Q: How does a nanobody grip a patch that mixes charged helical side chains with greasy loops and exposed backbone? The target is a thioredoxin family protein from a Cyclobacteriaceae bacterium.

Target: MEELNSENYTHAILAKEKPAVVMVKASWCSNCKAMMPVYEKVSEDLDDDANFFYLTVDDNEQLIRSLKIMGVPTTLFYRHGTLVNKKLGKLTAKSISKAIKPLISLSESEARNKEYRSLLSRLFGKK

Starting nanobody: QVQLQESGGGSVQAGGSLRLSCVASGSTSSIFLMDWYRQAPGKQRELVAGISRSGSTTYGDFVKGRFTISRDNAKNTVYLQMDSLKPEDTAVYYCAAMARLPGGRIPEYWGHGTQVTVSS

Structure prediction before any mutation:
């Protein structure tokens, strides 16, 4: 499982054949430590369905700011370079699998139409 | 929590210089990133510069070497030295900080802003 940084992030999320999944974690985060074994198991079990990565806050502060990460762990779900879903908190294997399955068949235009917006953006962006 | 107070804004002629300061107070040991943002009327807020606790820096593309961010950890203060100012640099400049808190939280704090006006 590959660690991401500002130099390889874009290439990773532009994967053409499969969704990209990124777990954002930090060394000071107990829930991240608890989730990591679950995430590693899922990455092995679903290797054919998605590419799995992790990003550590500790060495990537400006990237974390640009991704608007407000807590850890946070799991990001990409298709065709578009962020489709973002889940804050410790996840189960089932939750991760359910988030991946709808992404597999998305076209590039469908993924763009499903681009993630924060809850506040969805609530205040409506008329 | 964390409070941020900007100072050093003002009016200057094109080609001139200003130095902005941002003093952090409160729970400052939790801060791992401090940034300067700016917002001109009718435009979106944009990153000017950022500096991490270790001293690593980032600049917005429009800066092109004209601005320098620096930090005095002993004073919990971040500076923005702005040189070769242009009228398009006219904006309210905001200090921002990201902190780490128990439970995996990464809150964001903002100052009130300081006006910079550059006359042609």

A: It has to pair the polar groups it buries while fitting the nonpolar ones. Initially, CDR1 and CDR2 meet the target's helical Glu61 and Gln62, CDR1 and CDR3 meet its Arg65, and CDR3 lies along its loop residues Trp28 and Met70 to Val72. Numbering is sequential along each chain, and all substitutions are in the nanobody. Every structure and every rise or fall in binding here is computed, with no measurement behind it.

Q: What does A97F do? Ala97 in CDR3 has no steady target contact.

A: Predicted binding is unchanged. Phe97 only grazes the target's Arg65, probably too little to matter. The starting sequence remains the working design.

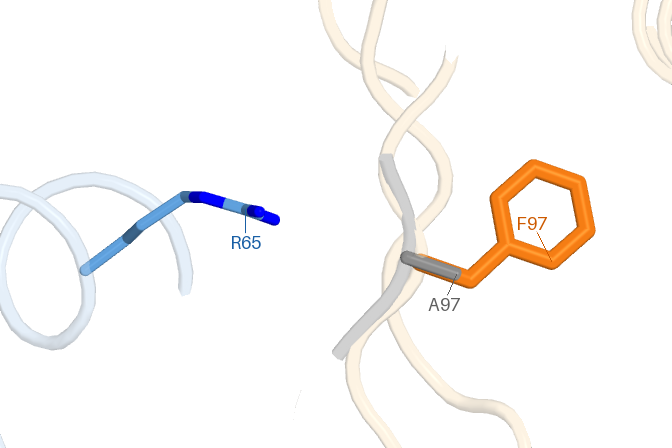
A97F beside Arg65, with the old side chain gray, the new one orange and target residues blue. Each close-up shows one of several predicted models, with close polar atoms joined by dashes; the text follows the consensus of the predictions, so the two can differ.

Q: And T57D/R100I? Thr57 in CDR2 brushes the target's Gln62, and Arg100 in CDR3 rests on its Trp28.

A: Computed binding goes up, and this becomes the working design. Asp57 still only brushes Gln62, while Ile100 packs against the target's Trp28 and Val57, and the binder's Phe32 reaches target Ile64. Extra nonpolar contact may help, but neither substitution is isolated.

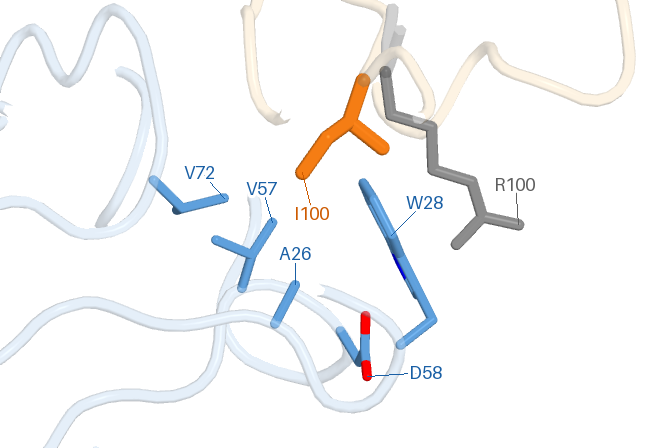
R100I near the target's Trp28, Val57 and Val72.

Q: What about A96S/I100R/P102R in CDR3? Ala96 has no steady contact, Ile100 has the packing just described, and Pro102 skims the target's Trp28.

A: The variant scores above the working design and replaces it. Arg100 keeps Trp28 but gives up Val57, and neither Ser96 nor Arg102 holds a steady contact. The binder's Asp35 gains packing on target Arg65 and its Ile106 on Trp28, while Phe32 leaves Ile64. The loop may settle differently, though no single substitution can be credited.

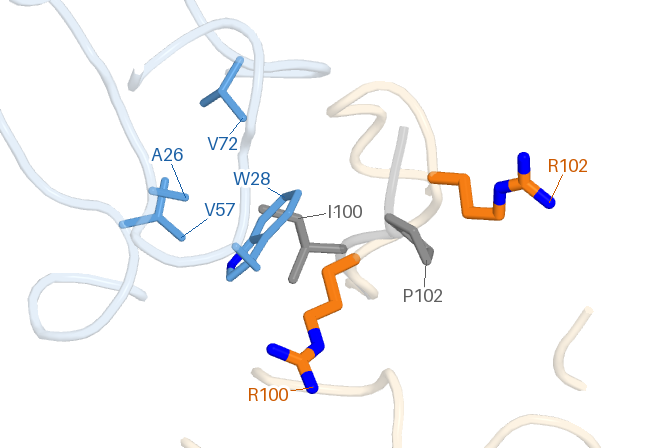
I100R and P102R with the target's Trp28, Val57 and Val72.

Q: How does S52E/T58I/L101T fare? In CDR2, Ser52 lies against the target's Glu61 and Thr58 against its Gln62; Leu101 in CDR3 grazes Trp28.

A: The modelled interaction gets much weaker. Ile58 and Thr101 keep similar contacts. Glu52 hydrogen-bonds to the Gln62 backbone but brings its negative charge close to Glu61, making repulsion a plausible cause.

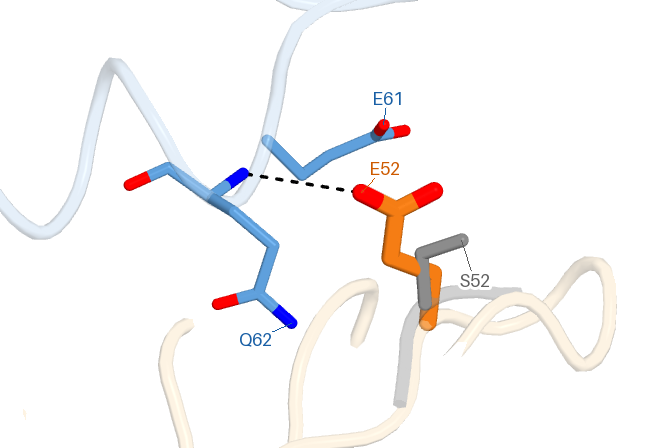
S52E beside the target's Glu61 and Gln62.

Q: Consider I51L/G104V. Ile51 in CDR2 has slight contact with the target's Gln62, and Gly104 in CDR3 makes a backbone-to-backbone hydrogen bond with its Val72.

A: Predicted binding is sharply reduced, and the nanobody can no longer be placed reliably. Branched valine might hinder the close backbone approach, though Leu51 could contribute.

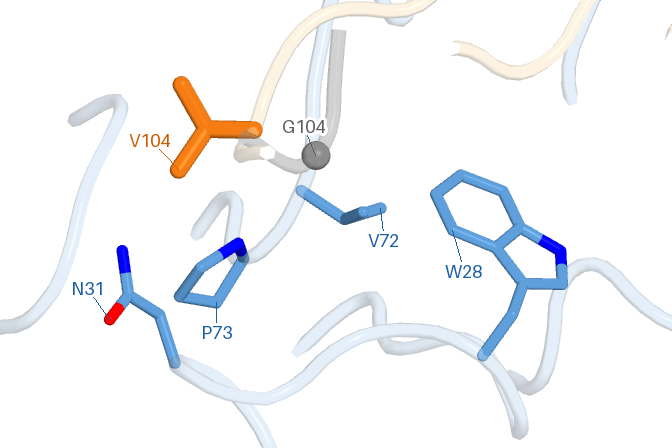
G104V among the target's Trp28, Asn31, Val72 and Pro73.

Q: What if G104W alone replaces that backbone-bonded glycine?

A: It scores far below the working design. The bond to the target's Val72 survives, so its loss is not the explanation. The loop may need glycine's small size or its access to unusual backbone angles.

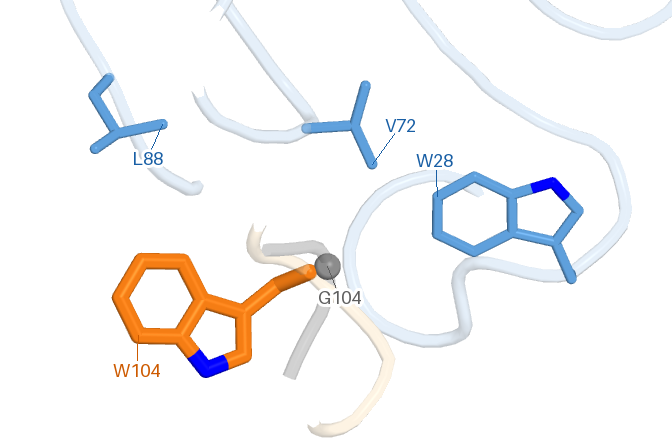
G104W with the target's Trp28, Val72 and Leu88.

Q: And L33V/L101A/I106W? Leu33 in CDR1 packs on the target's Glu61 and Arg65, and Leu101 grazes Trp28. Ile106 in CDR3 contacts Trp28, Met70 and Gly71, with a backbone bond to Met70.

A: Computed binding goes down steeply, leaving no dependable pose. Valine may fall short of the helix or tryptophan may crowd the loops; the variant cannot separate these.

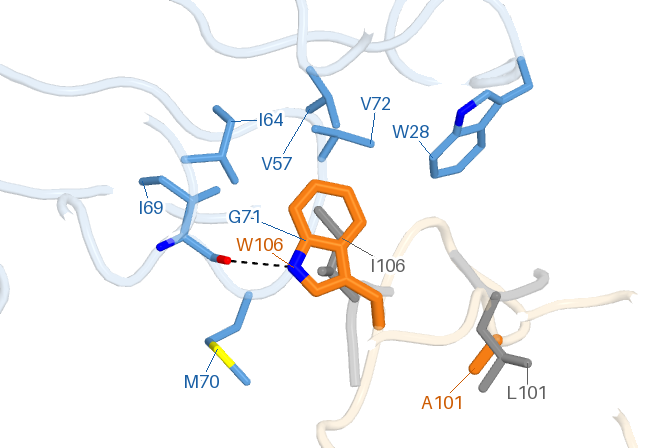
I106W and L101A near the target's Trp28, Met70, Gly71 and Val72.

Q: What happens with S56Y/T58Y in CDR2? Ser56 has a backbone hydrogen bond with the target's Gln62, and Thr58 packs on the same residue.

A: The modelled interaction becomes far weaker. Tyr58 still packs there, but Tyr56 loses the bond, and the binder's contacts around target Arg65 rearrange. The rings may be too bulky for this face of the helix.

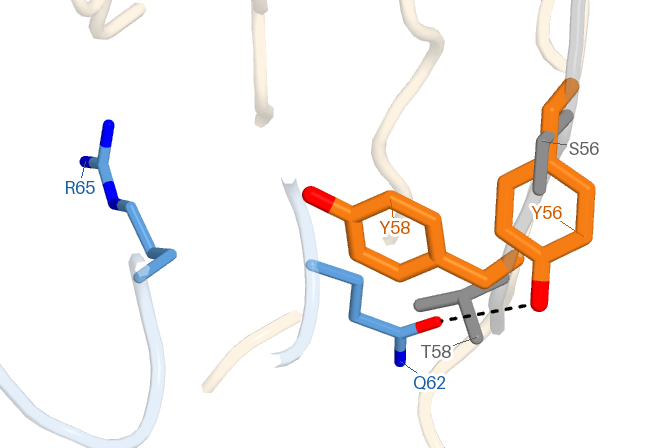
S56Y and T58Y by the target's Gln62 and Arg65.

Q: What of T58V/R100P, where Thr58 meets the target's Gln62 and Arg100 its Trp28?

A: Predicted binding is essentially unchanged, so the working design stays. Both replacements keep those contacts, although the binder's Ile106 comes off Trp28. This suggests that neither the hydroxyl at 58 nor the charge at 100 is essential.

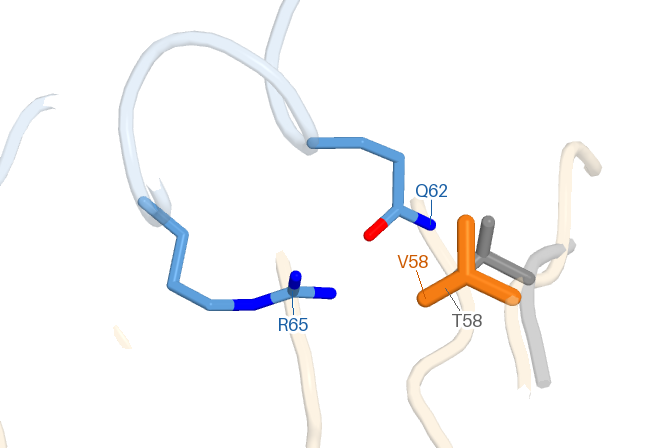
T58V next to the target's Gln62 and Arg65.

Q: Take R100F/G104Y, changing the residue on the target's Trp28 and the glycine bonded to its Val72.

A: This scores far below the working design, with no trustworthy placement. Given G104W, losing glycine could suffice, so Phe100 cannot be judged.

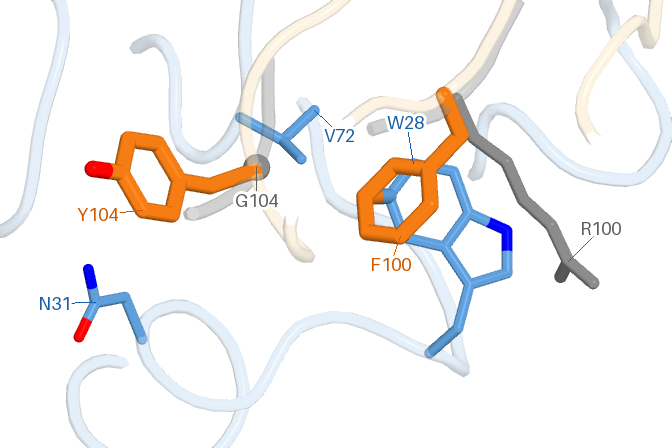
R100F and G104Y near the target's Trp28, Asn31 and Val72.

Q: And G50L/G104Y? Gly50 in CDR2 lightly touches the target's Gln62 and Arg65, while Gly104 bonds to Val72.

A: Computed binding drops heavily, and the pose is again uncertain. Replacing Gly104 is the recurring suspect, although leucine might also crowd the helix.

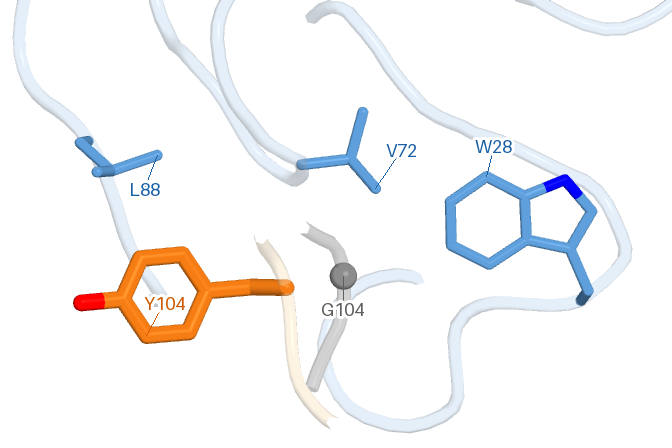
G104Y with the target's Trp28, Val72 and Leu88.

Q: What does M98L do? Met98 in CDR3 lies against the target's Arg65.

A: Predicted binding is improved, and the substitution is carried forward. Leu98 keeps that packing. On the binder, Ser96 now hydrogen-bonds to Arg65, framework Tyr37 packs on it and Asp35 bonds to Gln62, while Leu47 leaves Arg65 and Ser56 loses its Gln62 bond. The shorter, less flexible leucine may seat the arginine better among its partners.

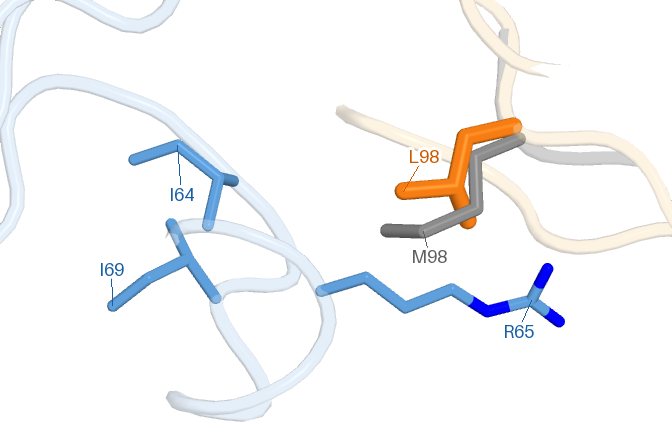
M98L beside the target's Ile64, Arg65 and Ile69.

Q: What about S96A, now that Ser96 hydrogen-bonds to the target's Arg65?

A: The modelled interaction gets much weaker, and no reliable pose emerges. Alanine lacks the hydroxyl, so that bond probably matters in this setting, even though earlier designs managed with Ala96.

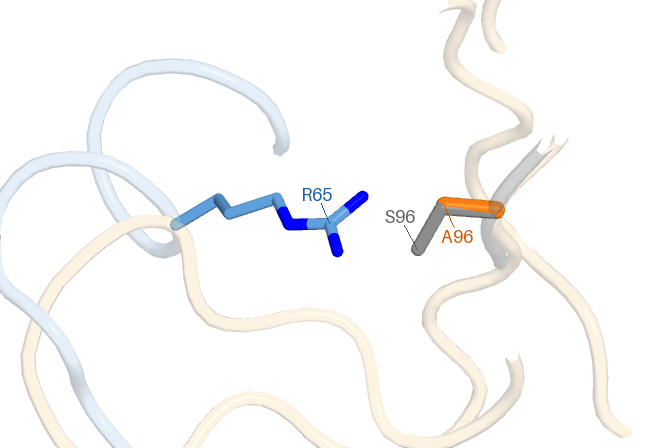
S96A laid onto the earlier design's pose, with the target's Arg65.

Q: And R105W? Arg105 in CDR3 only skims the target's Trp28, Met70 and Gly71.

A: It scores below the working design. Trp105 gains packing on the target's Leu88, so the contacts do not explain the decline.

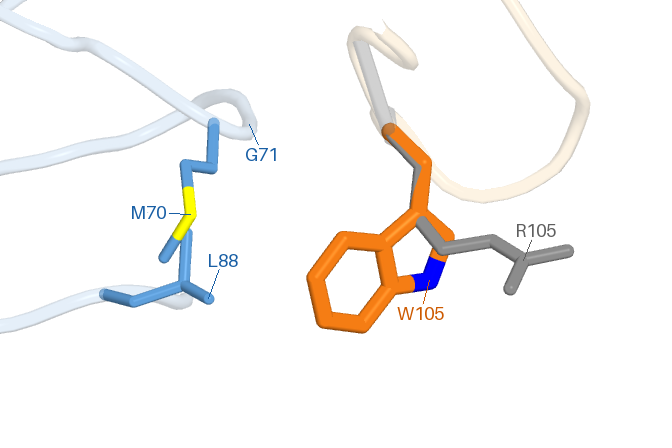
R105W near the target's Met70, Gly71 and Leu88.

Q: How about S96D/A97I/R100P? Ser96 bonds to the target's Arg65, Ala97 grazes it, and Arg100 rests on Trp28.

A: Predicted binding is greatly reduced. Asp96 forms a salt bridge with Arg65 and Pro100 keeps Trp28, but Ile97 has no steady contact, and the binder's Tyr37 and Glu108 stop packing on Arg65. Another acid may disturb an arginine that already has partners, though the cause is not isolated.

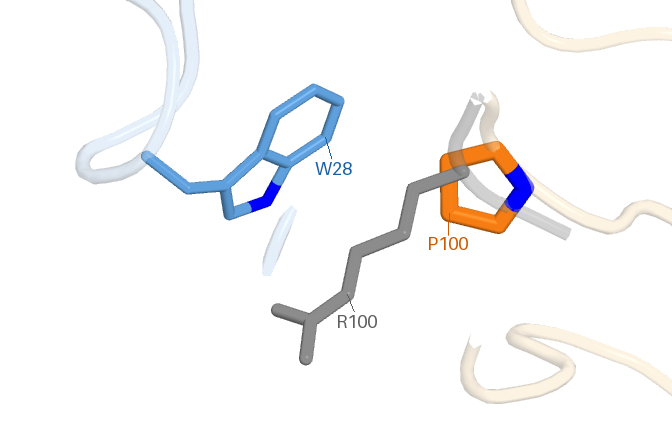
R100P against the target's Trp28.

Q: What comes of L98Y/G103P/G104P in CDR3? Leu98 packs on the target's Arg65, Gly103 brushes Val72, and Gly104 bonds to it.

A: Computed binding goes down sharply, with no settled pose. Prolines restrict the backbone and lack an amide hydrogen, which probably disrupts this turn. Tyr98 may add crowding.

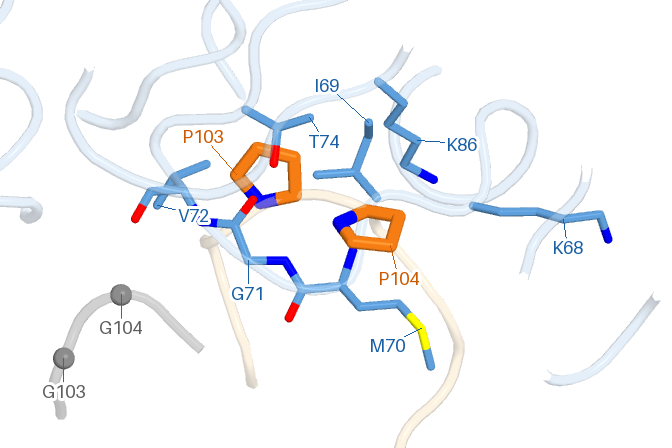
G103P and G104P laid onto the earlier design's pose, by the target's Met70, Gly71 and Val72.

Q: And L33I/T58N/R100K? Leu33 now contacts the target's Glu61, Gln62 and Arg65, Thr58 its Gln62, and Arg100 its Trp28.

A: The variant scores far below the working design and cannot be positioned with confidence. Both variants altering Leu33 add branching near the backbone, hinting that leucine's shape matters, but both carry other substitutions.

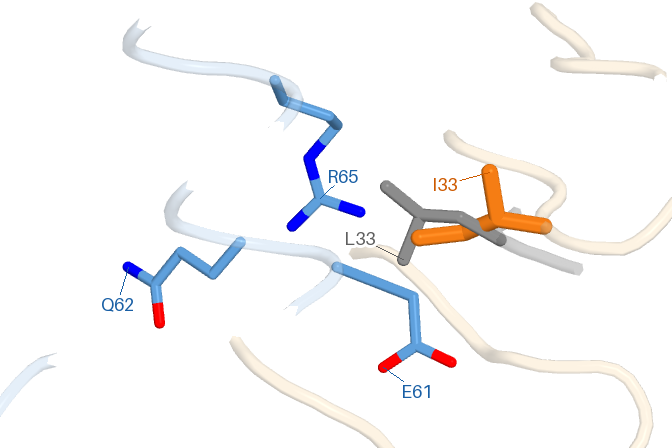
L33I facing the target's Glu61, Gln62 and Arg65.

Q: What does R105G do, removing the side chain that skims the target's Trp28, Met70 and Gly71?

A: The modelled interaction gets far weaker, and the pose becomes unreliable. Such light contacts do not account for this. Since tryptophan also does worse, arginine may support the loop's shape or supply useful charge.

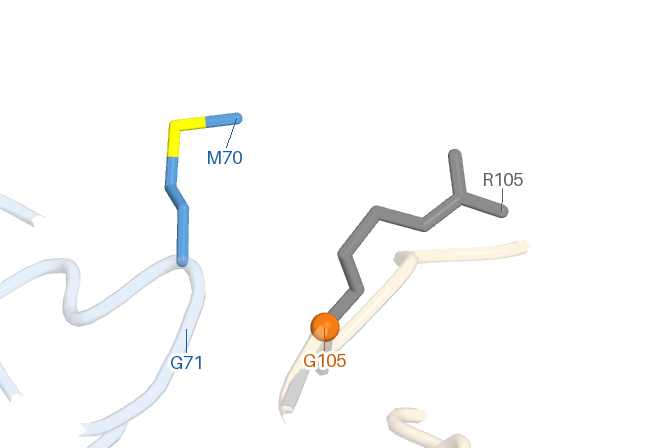
R105G near the target's Met70 and Gly71.

Q: Which design comes out best?

A: The one carrying T57D/A96S/M98L/P102R, with Arg100 restored. Its predicted binding is greatly improved over the start, and its interface is modelled with confidence.

Final nanobody: QVQLQESGGGSVQAGGSLRLSCVASGSTSSIFLMDWYRQAPGKQRELVAGISRSGSDTYGDFVKGRFTISRDNAKNTVYLQMDSLKPEDTAVYYCSALARLRGGRIPEYWGHGTQVTVSS

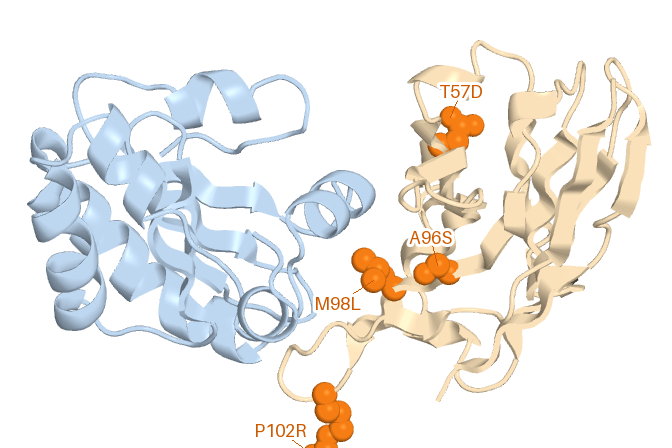
The final complex, with the target pale blue, the binder pale orange and side chains that differ from the start as orange spheres.

Q: What does this target want from a binder?

A: The predictions favor surrounding the target's Arg65 with salt bridges from Asp35 and Glu108, a hydroxyl from Ser96, and packing from Leu33, Tyr37 and Leu98. At the target's Glu61 and Gln62, they favor small side chains at binder positions 52 and 58, with Phe32 covering target Val57 and Glu61.

Along the target's loops, they favor backbone pairing of Gly104 with Val72 and of Ile106 with Met70, with arginine retained at 105. Position 100 needs to pack on Trp28 but appears to accept arginine, isoleucine or proline.

The clearest things to avoid are replacing Gly104 or Arg105 and removing the Ser96 hydroxyl. Combined substitutions also argue, less firmly, against an acid at 52 or 96, paired aromatic rings at 56 and 58, and reshaping Leu33.